Scientist: The target is the 4'-phosphopantetheinyl transferase of Lederbergia lenta.

Target sequence: MLPNKQSTGLRIFAVHIGHQLSHQEWDKFILSIPVEDRIRIENYKSWMDRQRTLLGTALVKWSIQKLAIVKQGFRTVRDENGRPYIDGNYSWQGDFNLSHSGEWIVVVFAEKGKVGIDVERIGPLNEAVMEYALTQAEWNIVSRLKDEDKTTQFYEIWTKKEAMYKTGLFPSAIPKSLDTFQMKGLYTHLFYIDPSHPVSVCWDQEKLTCEIVILDREELILYPK

Starting minibinder: MKKNITLDELVIYIAKQLRKYFTFSFDDLPEDVREEILDYIEENGFTDKEIYGGLLAFASFFGGSKDDYEEVAEQIKRSR

Computed backbone of the complex, before any changes:
Amino acid sequence: MLPNKQSTGLRIFAVHIGHQLSHQEWDKFILSIPVEDRIRIENYKSWMDRQRTLLGTALVKWSIQKLAIVKQGFRTVRDENGRPYIDGNYSWQGDFNLSHSGEWIVVVFAEKGKVGIDVERIGPLNEAVMEYALTQAEWNIVSRLKDEDKTTQFYEIWTKKEAMYKTGLFPSAIPKSLDTFQMKGLYTHLFYIDPSHPVSVCWDQEKLTCEIVILDREELILYPK
Amino acid sequence: MKKNITLDELVIYIAKQLRKYFTFSFDDLPEDVREEILDYIEENGFTDKEIYGGLLAFASFFGGSKDDYEEVAEQIKRSR
Repeated sequence: MLPNKQSTGLRIFAVHIGHQLSHQEWDKFILSIPVEDRIRIENYKSWMDRQRTLLGTALVKWSIQKLAIVKQGFRTVRDENGRPYIDGNYSWQGDFNLSHSGEWIVVVFAEKGKVGIDVERIGPLNEAVMEYALTQAEWNIVSRLKDEDKTTQFYEIWTKKEAMYKTGLFPSAIPKSLDTFQMKGLYTHLFYIDPSHPVSVCWDQEKLTCEIVILDREELILYPK
Repeated sequence: MKKNITLDELVIYIAKQLRKYFTFSFDDLPEDVREEILDYIEENGFTDKEIYGGLLAFASFFGGSKDDYEEVAEQIKRSR
């Protein structure tokens, strides 16, 4: 385990989706996943969605063990909105949040307070989503830009808005009601895990740095259950 | 569910029904659920663009991919 700077950082773990797992690789990997999660994973139509979800589940498990958040067996469950949390661990004061999009799976851990993370693969600009989700101020900024700059600005705002929502601090909010320009009491960090994947992190405690660790997918596959 | 609903409430309802029935296809929902959703859309005057935008904006919260919710929006459009 890397030396932990006492109360100084968020920990972000990331893994690349990689090539589609073979049937043999998949069958082996899926056995390390709780049965209830297998059903959910297999309901996705796309192999990429299934594999992102599988790797996301594995990454969360690996990360909880790596950070020694619990001492023995544990399970994660999902709340009403599908957000995972550690079942029954009342002594842990921290939070974690998972996101996957495109080729990347990311998870963030905070030692205390609330945290949200969102990764998005930059794709075609979708005006229906902009009209639905952006505040007037956000719309004005995005709409004055052209071409690639407009698309990039949208995805940066969108990932920030999603990360903000995923903290759970705004349980009744709709996307348009969350103004990424008015983030009182919250901190954010934006980075690119690769040129086509912006990542935003949002948290409510003190200003912290983000420690990012990129894993080889094989570390998750070989991790003992 | 009440007849007069917001777009957000409709989108959340659709996503919850998909989760309840372990599917990411509108066509796989029970007929009565599909008809209820279509009635909400008609009675409240939601456009295809609004439904599409709403579903895609909430995709990350409901455990589906944007591709799946794009297909759901298309299925709803074809069912109208």

Colleague: Nothing here is measured: all structures and binding outcomes are computed predictions.

Scientist: What do Phe22Tyr and Phe58His do to the binder? Phe22 has no lasting contact, while Phe58, in helix 3, rests against the target's Tyr132 and Pro175.

Colleague: Predicted binding is about the same, so the starting design remains the running best. Tyr22 grazes the target's Asn43, His58 only brushes Tyr132, and the binder's Tyr52 leaves the target's Ala128. Those contacts don't explain why the lost packing costs so little.

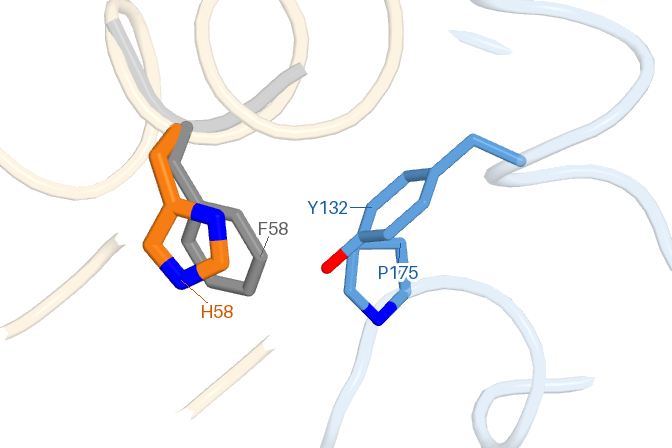
Phe58His beside target Tyr132 and Pro175, with the old side chain gray, the new one orange and target residues blue. The close-ups each come from a single predicted structure, whose polar contacts are dashed; some don't hold up in repeat predictions, and the text doesn't count them.

Scientist: And Leu7Glu with Tyr52His? Leu7, in helix 1, lies against the target's Tyr132, and Tyr52, in helix 3, against its Ala128.

Colleague: This mutant is less likely to bind, by the model, which finds no reliable pose. A charge may suit Tyr132's ring poorly compared with leucine, though either substitution could be responsible.

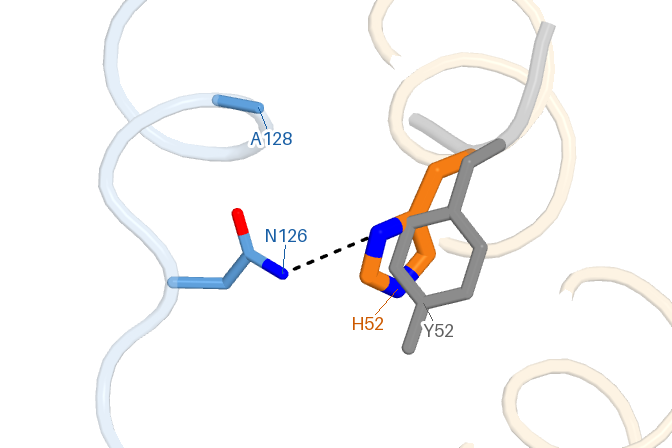
Tyr52His with target Asn126 and Ala128.

Scientist: What about Ser65Gly and Asp68Phe? Ser65, in a loop, hydrogen-bonds to the target's Asp49. Asp68, in helix 4, skims its Tyr44 and Lys45.

Colleague: The pair is predicted to bind more weakly, and its placement is uncertain. Glycine may loosen the loop, or phenylalanine may fit badly among polar neighbours.

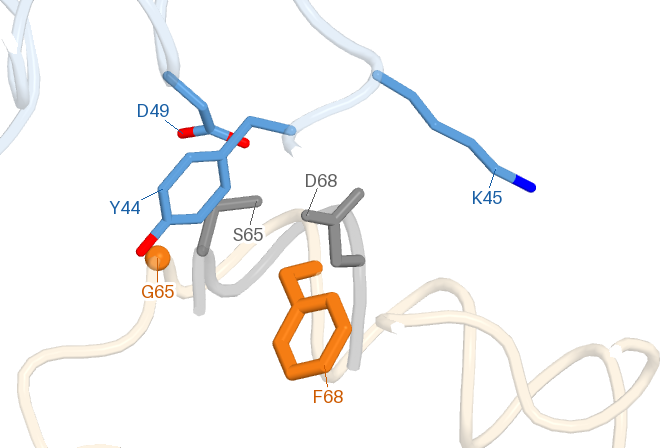
Ser65Gly and Asp68Phe near target Tyr44, Lys45 and Asp49.

Scientist: Suppose Ser65Thr alters that same Asp49 partner, alongside Phe24Tyr, where a loop phenylalanine meets the target's Asn43?

Colleague: The model sees little difference in binding. The binder shifts, bringing Tyr24 against the target's Tyr44 and Thr65 just within reach of its Arg52. Binder Phe22 and Leu56 gain packing while Asp8 loses some, so the changes may cancel.

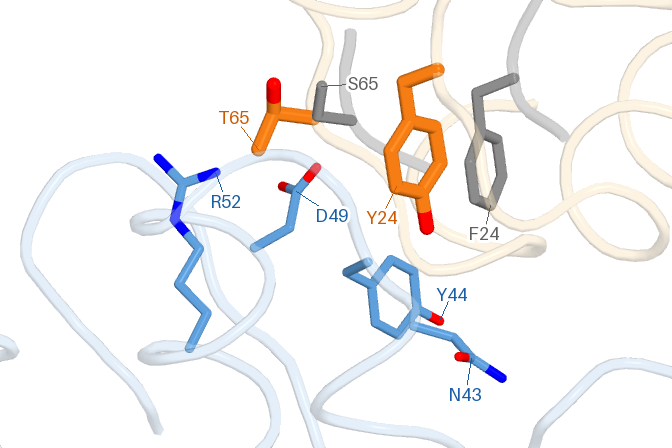
Phe24Tyr and Ser65Thr with target Asn43, Tyr44, Asp49 and Arg52.

Scientist: How do Leu7Pro and Gly53Gln fare? Leu7 contacts the target's Tyr132, and Gly53, in helix 3, lightly touches its Ala128, Val129 and Tyr132.

Colleague: Weaker binding is predicted, with no dependable pose. Proline could disrupt helix 1, and glutamine may need room that glycine's close approach doesn't leave.

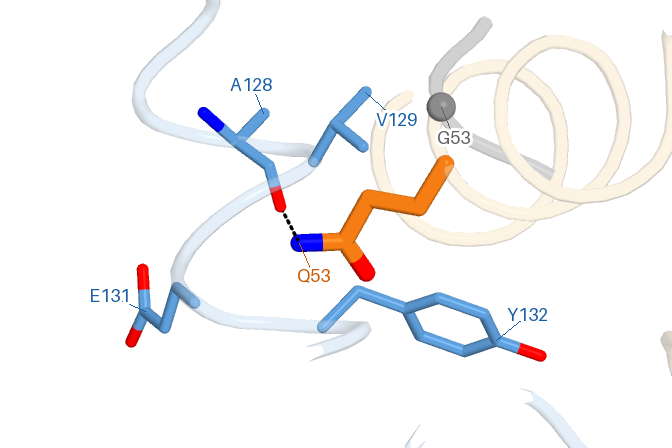
Gly53Gln with target Ala128, Val129 and Tyr132.

Scientist: Take Leu56Lys with Gly63Val. Leu56, in helix 3, brushes the target's Asn126 and Val129, and the loop backbone at Gly63 hydrogen-bonds to its Tyr44.

Colleague: Binding is expected to stay much as it is. Lys56 settles against Val129, probably using its hydrocarbon stem, and Val63 loses the hydrogen bond. The binder's Lys66 gains a salt bridge to the target's Asp118, perhaps compensating.

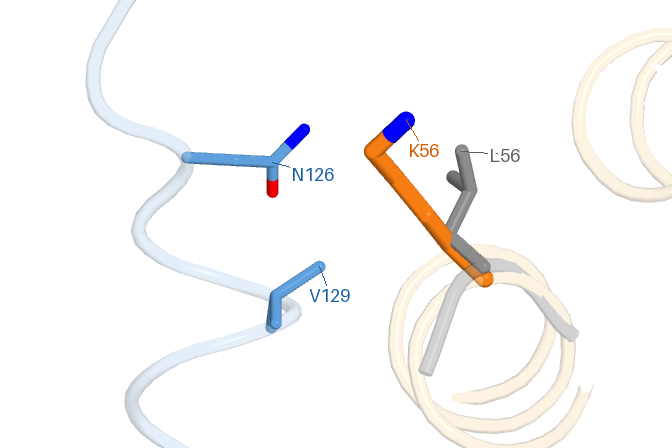
Leu56Lys beside target Asn126 and Val129.

Scientist: What happens with Asp8Thr and Lys66Glu? Asp8, in helix 1, hydrogen-bonds to the target's Tyr132 and nestles against it and Ile174. Lys66, in helix 4, forms a salt bridge with its Glu120.

Colleague: The model rates this mutant less likely to bind and cannot place it with confidence. Threonine may not reproduce aspartate's hydrogen bond, and Glu66 would presumably repel Glu120.

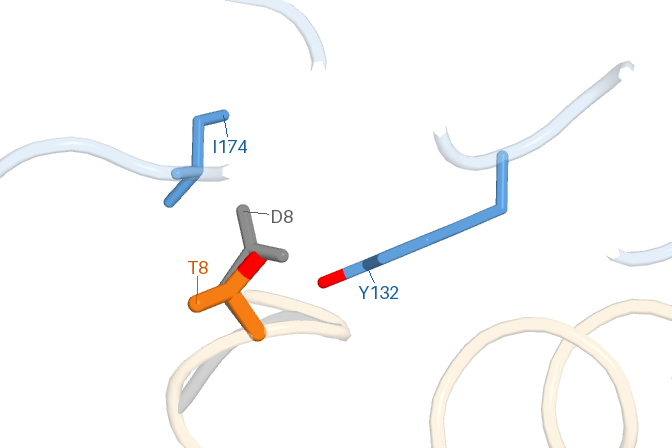
Asp8Thr with target Tyr132 and Ile174, the mutant laid onto the earlier design's pose.

Scientist: And Tyr52Leu with Asp68His? Tyr52 sits against the target's Ala128, while Asp68 has only glancing contact with its Tyr44 and Lys45.

Colleague: They leave predicted binding roughly level. Leu52 has no stable partner, but His68 leans on Tyr44 and hydrogen-bonds to the target's Asp49. Binder Leu56 and Phe62 also meet the target's Val129 and Asn81, respectively. The tyrosine seems dispensable, or its loss is offset.

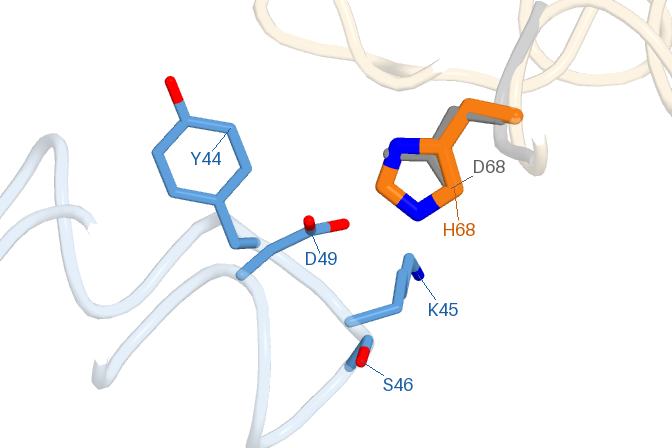
Asp68His with target Tyr44, Lys45 and Asp49.

Scientist: What of Phe24Tyr with Phe61Arg? Phe24 touches the target's Asn43, and Phe61, in helix 3, lies against its Glu162, Tyr165 and Lys166.

Colleague: This mutant is predicted to bind far more tightly and becomes the running best, so both substitutions carry forward. Arg61 forms a salt bridge with Glu162, lies along the target's Tyr165 and Pro175, and hydrogen-bonds to its Ala173 backbone. The binder's Leu56 also meets Val129. Tyr24 has no persistent contact, so arginine is the likelier cause, though it isn't tested alone. It can keep nonpolar packing while answering a charge that phenylalanine cannot.

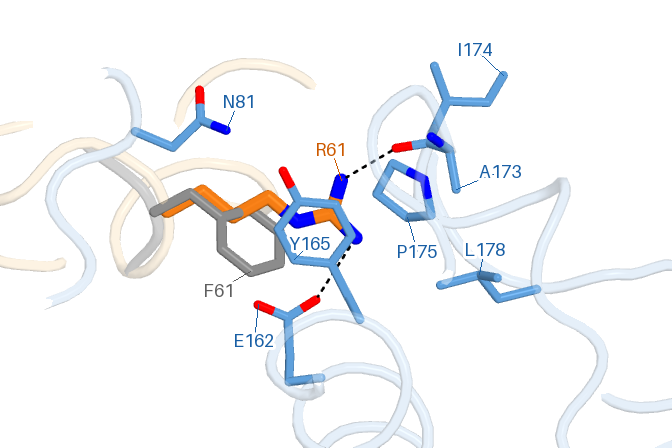
Phe61Arg with target Glu162, Tyr165, Ala173 and Pro175.

Scientist: On that design, what do Lys49Arg and Ser65Thr do? Lys49, in helix 3, touches the target's Glu127 and Ala128 and forms a salt bridge with its Glu131. Ser65 hydrogen-bonds to the target's Asp49.

Colleague: Predicted binding hardly moves, and neither is kept. Arg49 pairs with both Glu127 and Glu131, while Thr65 trades the hydrogen bond for packing against the target's Tyr44 and Asp49. An added salt bridge evidently guarantees nothing.

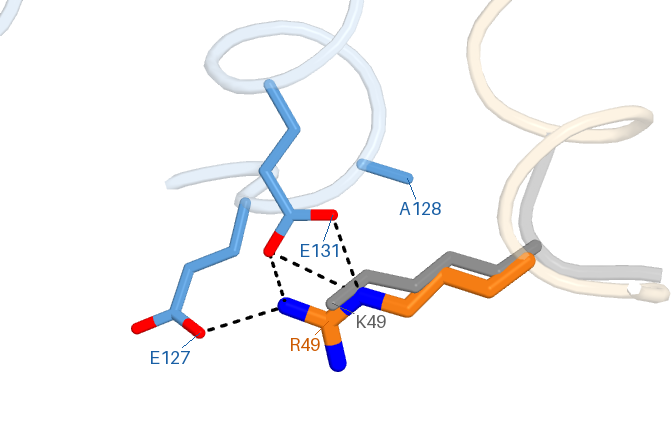
Lys49Arg with target Glu127, Ala128 and Glu131.

Scientist: And if Lys49Arg, at that same acidic patch, comes with Tyr52Glu? In the running best, Tyr52 rests against the target's Asn126.

Colleague: Tighter binding is predicted, and this mutant takes over as the running best. Arg49 again bridges the target's Glu127 and Glu131, while Glu52 hydrogen-bonds to Asn126 and contacts Ala128. Since Arg49 brings no clear gain alongside Thr65, the benefit probably comes from Glu52's polar contact or from the combination.

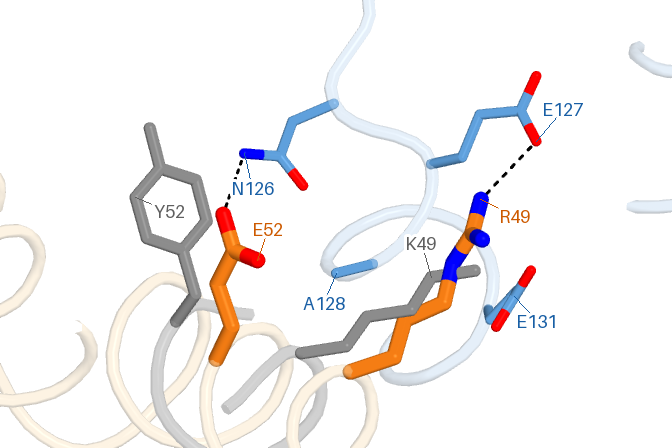
Lys49Arg and Tyr52Glu with target Asn126, Glu127, Ala128 and Glu131.

Scientist: How about Asp68Ala and Gln75Glu? Neither helix 4 residue currently holds a contact with the target.

Colleague: The mutant is predicted to bind more weakly. The binder moves, Ala68 reaches the target's Tyr44, and Glu75 forms a salt bridge with its Lys45. Other contacts appear too, but the binder's Arg61 loses its hydrogen bond to the target's Ala173 backbone. That loss may outweigh the gains.

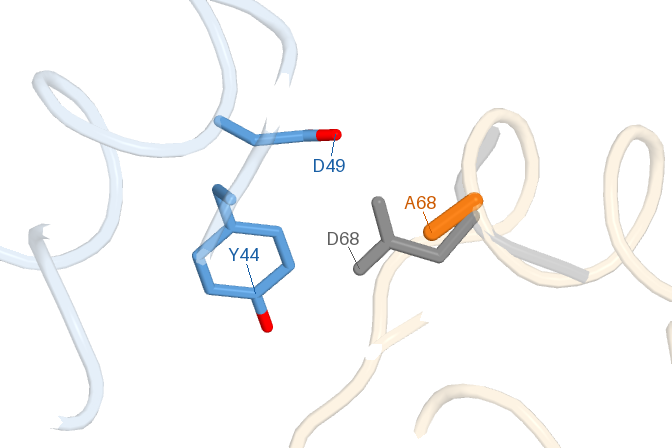
Asp68Ala near target Tyr44 and Asp49, the old binder laid onto the new pose.

Scientist: Consider Leu56Phe and Ala57Arg in helix 3. Leu56 contacts the target's Val129, and Ala57 tucks against its Tyr132 and Trp158.

Colleague: By the model, binding becomes far less likely, and no trustworthy pose emerges. Arginine probably cannot fit where a methyl group meets those rings, although Phe56 may contribute.

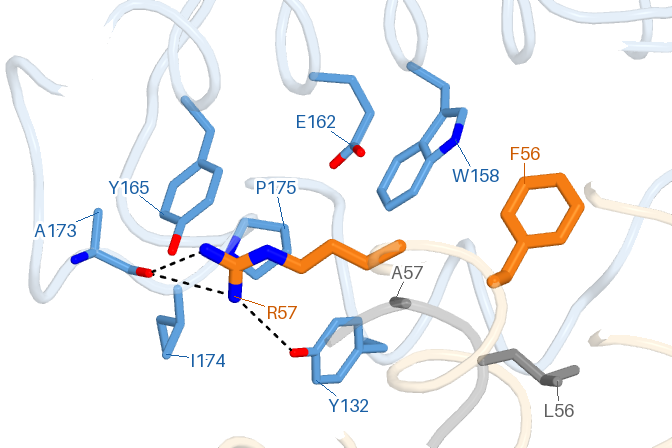
Ala57Arg and Leu56Phe with target residues including Tyr132 and Trp158.

Scientist: What do Arg49Asn and Gly53Trp bring? Arg49 pairs with the target's Glu127 and Glu131, and Gly53 skims its Ala128, Val129 and Tyr132.

Colleague: Much weaker binding is predicted. Asn49 merely grazes Ala128, with the salt bridges gone. Trp53 presses against Val129 and Tyr132, and the binder shifts. Its Phe22 gains contacts, but its Leu7 leaves Tyr132 and Asp8 loses its hydrogen bond there. The bulky ring may be prying helix 1 away.

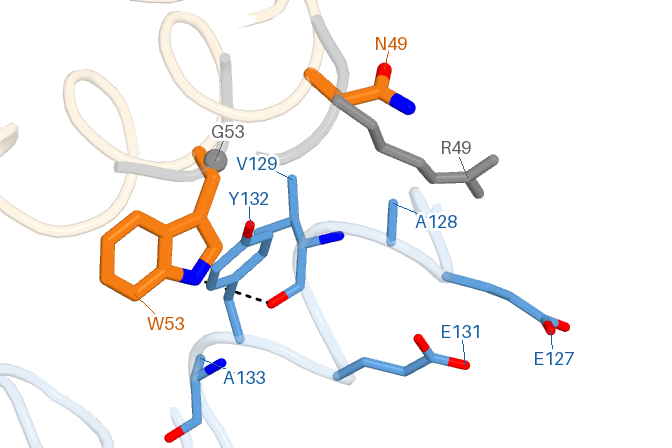
Gly53Trp and Arg49Asn with target Glu127, Val129, Glu131 and Tyr132.

Scientist: And Asp8Ser with Ala57Leu? Asp8 hydrogen-bonds to the target's Tyr132 and touches its Ile174, while Ala57 faces Tyr132 and Trp158.

Colleague: This pair is far less likely to bind, by the model, and the pose is unresolved. Leucine, though nonpolar, may be too large for alanine's space, and serine may fall short of Tyr132. Their effects can't be separated.

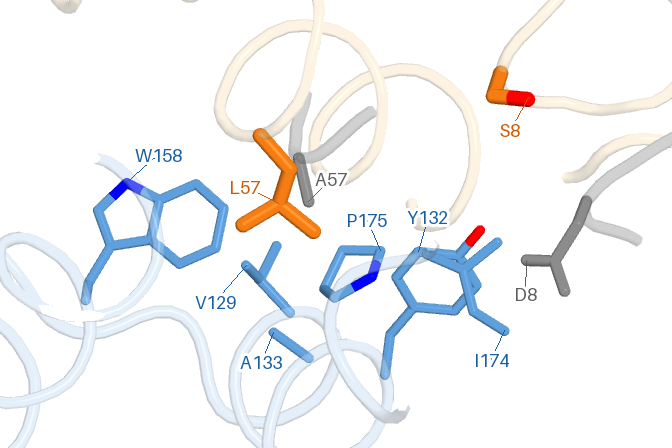
Ala57Leu and Asp8Ser with target Tyr132, Trp158 and Ile174.

Scientist: What about Arg61Gln and Lys66Arg? Arg61 engages the target's Glu162, Tyr165, Ala173 and Pro175, and Lys66 pairs with its Glu120.

Colleague: The model predicts that it binds much more weakly. In a shifted pose, Gln61 retains only Tyr165, and Arg66 just brushes the target's Pro124 and Tyr155. Losing the salt bridges probably costs more than binder residues 22 and 24 recover through new packing.

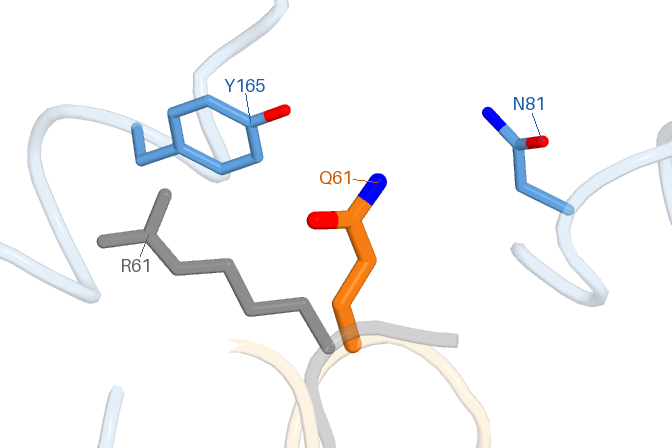
Arg61Gln with target Asn81 and Tyr165, the old binder laid onto the new pose.

Scientist: How do Leu10Phe, in helix 1, and Ser65Thr fare? Neither original residue has a stable target contact in the running best.

Colleague: Predicted binding is essentially unchanged, so they aren't kept. The new side chains make no lasting contact either, which probably explains it.

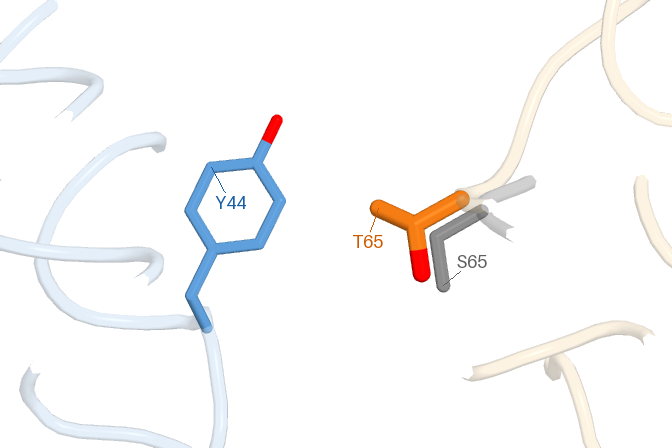
Ser65Thr near target Tyr44.

Scientist: And Arg49Glu with Arg61Pro? Arg49 forms salt bridges with the target's Glu127 and Glu131, and Arg61 with its Glu162.

Colleague: The mutant is predicted to bind far more weakly. Glu49 only skims the target's Ala128, and Pro61 keeps just Tyr165. The binder shifts, gaining contacts around the target's Asn43 to Lys45, while its Asp8 loses the hydrogen bond to Tyr132 and its Ala57 leaves that ring. Charge repulsion at 49 and a distorted helix at 61 are both plausible causes.

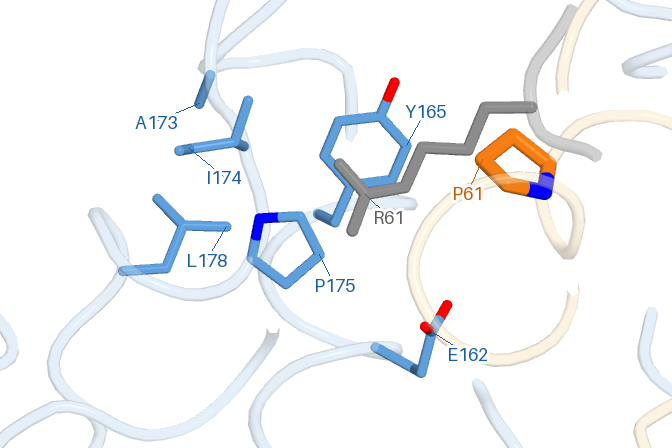
Arg61Pro with target Glu162, Tyr165, Ala173 and Pro175.

Scientist: Which design is best overall?

Colleague: The one carrying Phe24Tyr, Lys49Arg, Tyr52Glu and Phe61Arg. It has a confidently modelled interface and is predicted to bind far more tightly than the start.

Final sequence: MKKNITLDELVIYIAKQLRKYFTYSFDDLPEDVREEILDYIEENGFTDREIEGGLLAFASRFGGSKDDYEEVAEQIKRSR

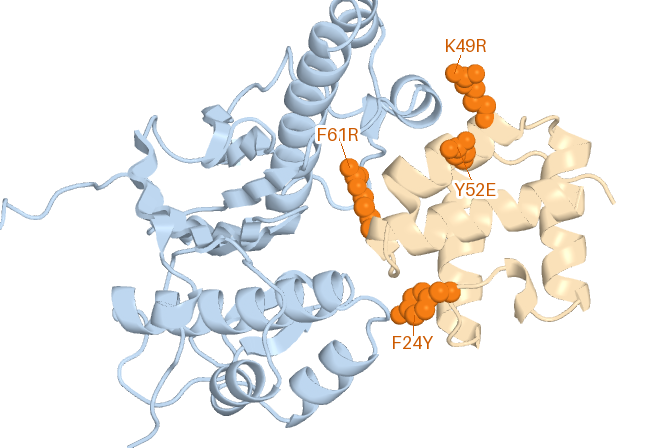
The final complex, with the target pale blue, the binder pale orange and side chains that differ from the start as orange spheres.

Scientist: So what does this target want from a binder?

Colleague: The predictions favor helix 3 carrying most of the interface, with positive charges facing the target's glutamates: Arg61 at Glu162 and Arg49 at Glu127 and Glu131, joined by helix 4's Lys66 at Glu120. Binder position 52 appears to suit a hydrogen-bond acceptor for the target's Asn126. Around the target's Tyr132, they favor keeping the binder's Leu7 and Asp8, with small residues at 53 and 57. Binder Leu56 and Phe58 add nonpolar packing but tolerate some change.

Because substitutions come in pairs, these individual preferences are inferences. The predictions argue against bulk at 53 or 57, proline in the contact helices, and removing or reversing those positive charges. Extra contacts around the target's Tyr44 bring no clear predicted gain.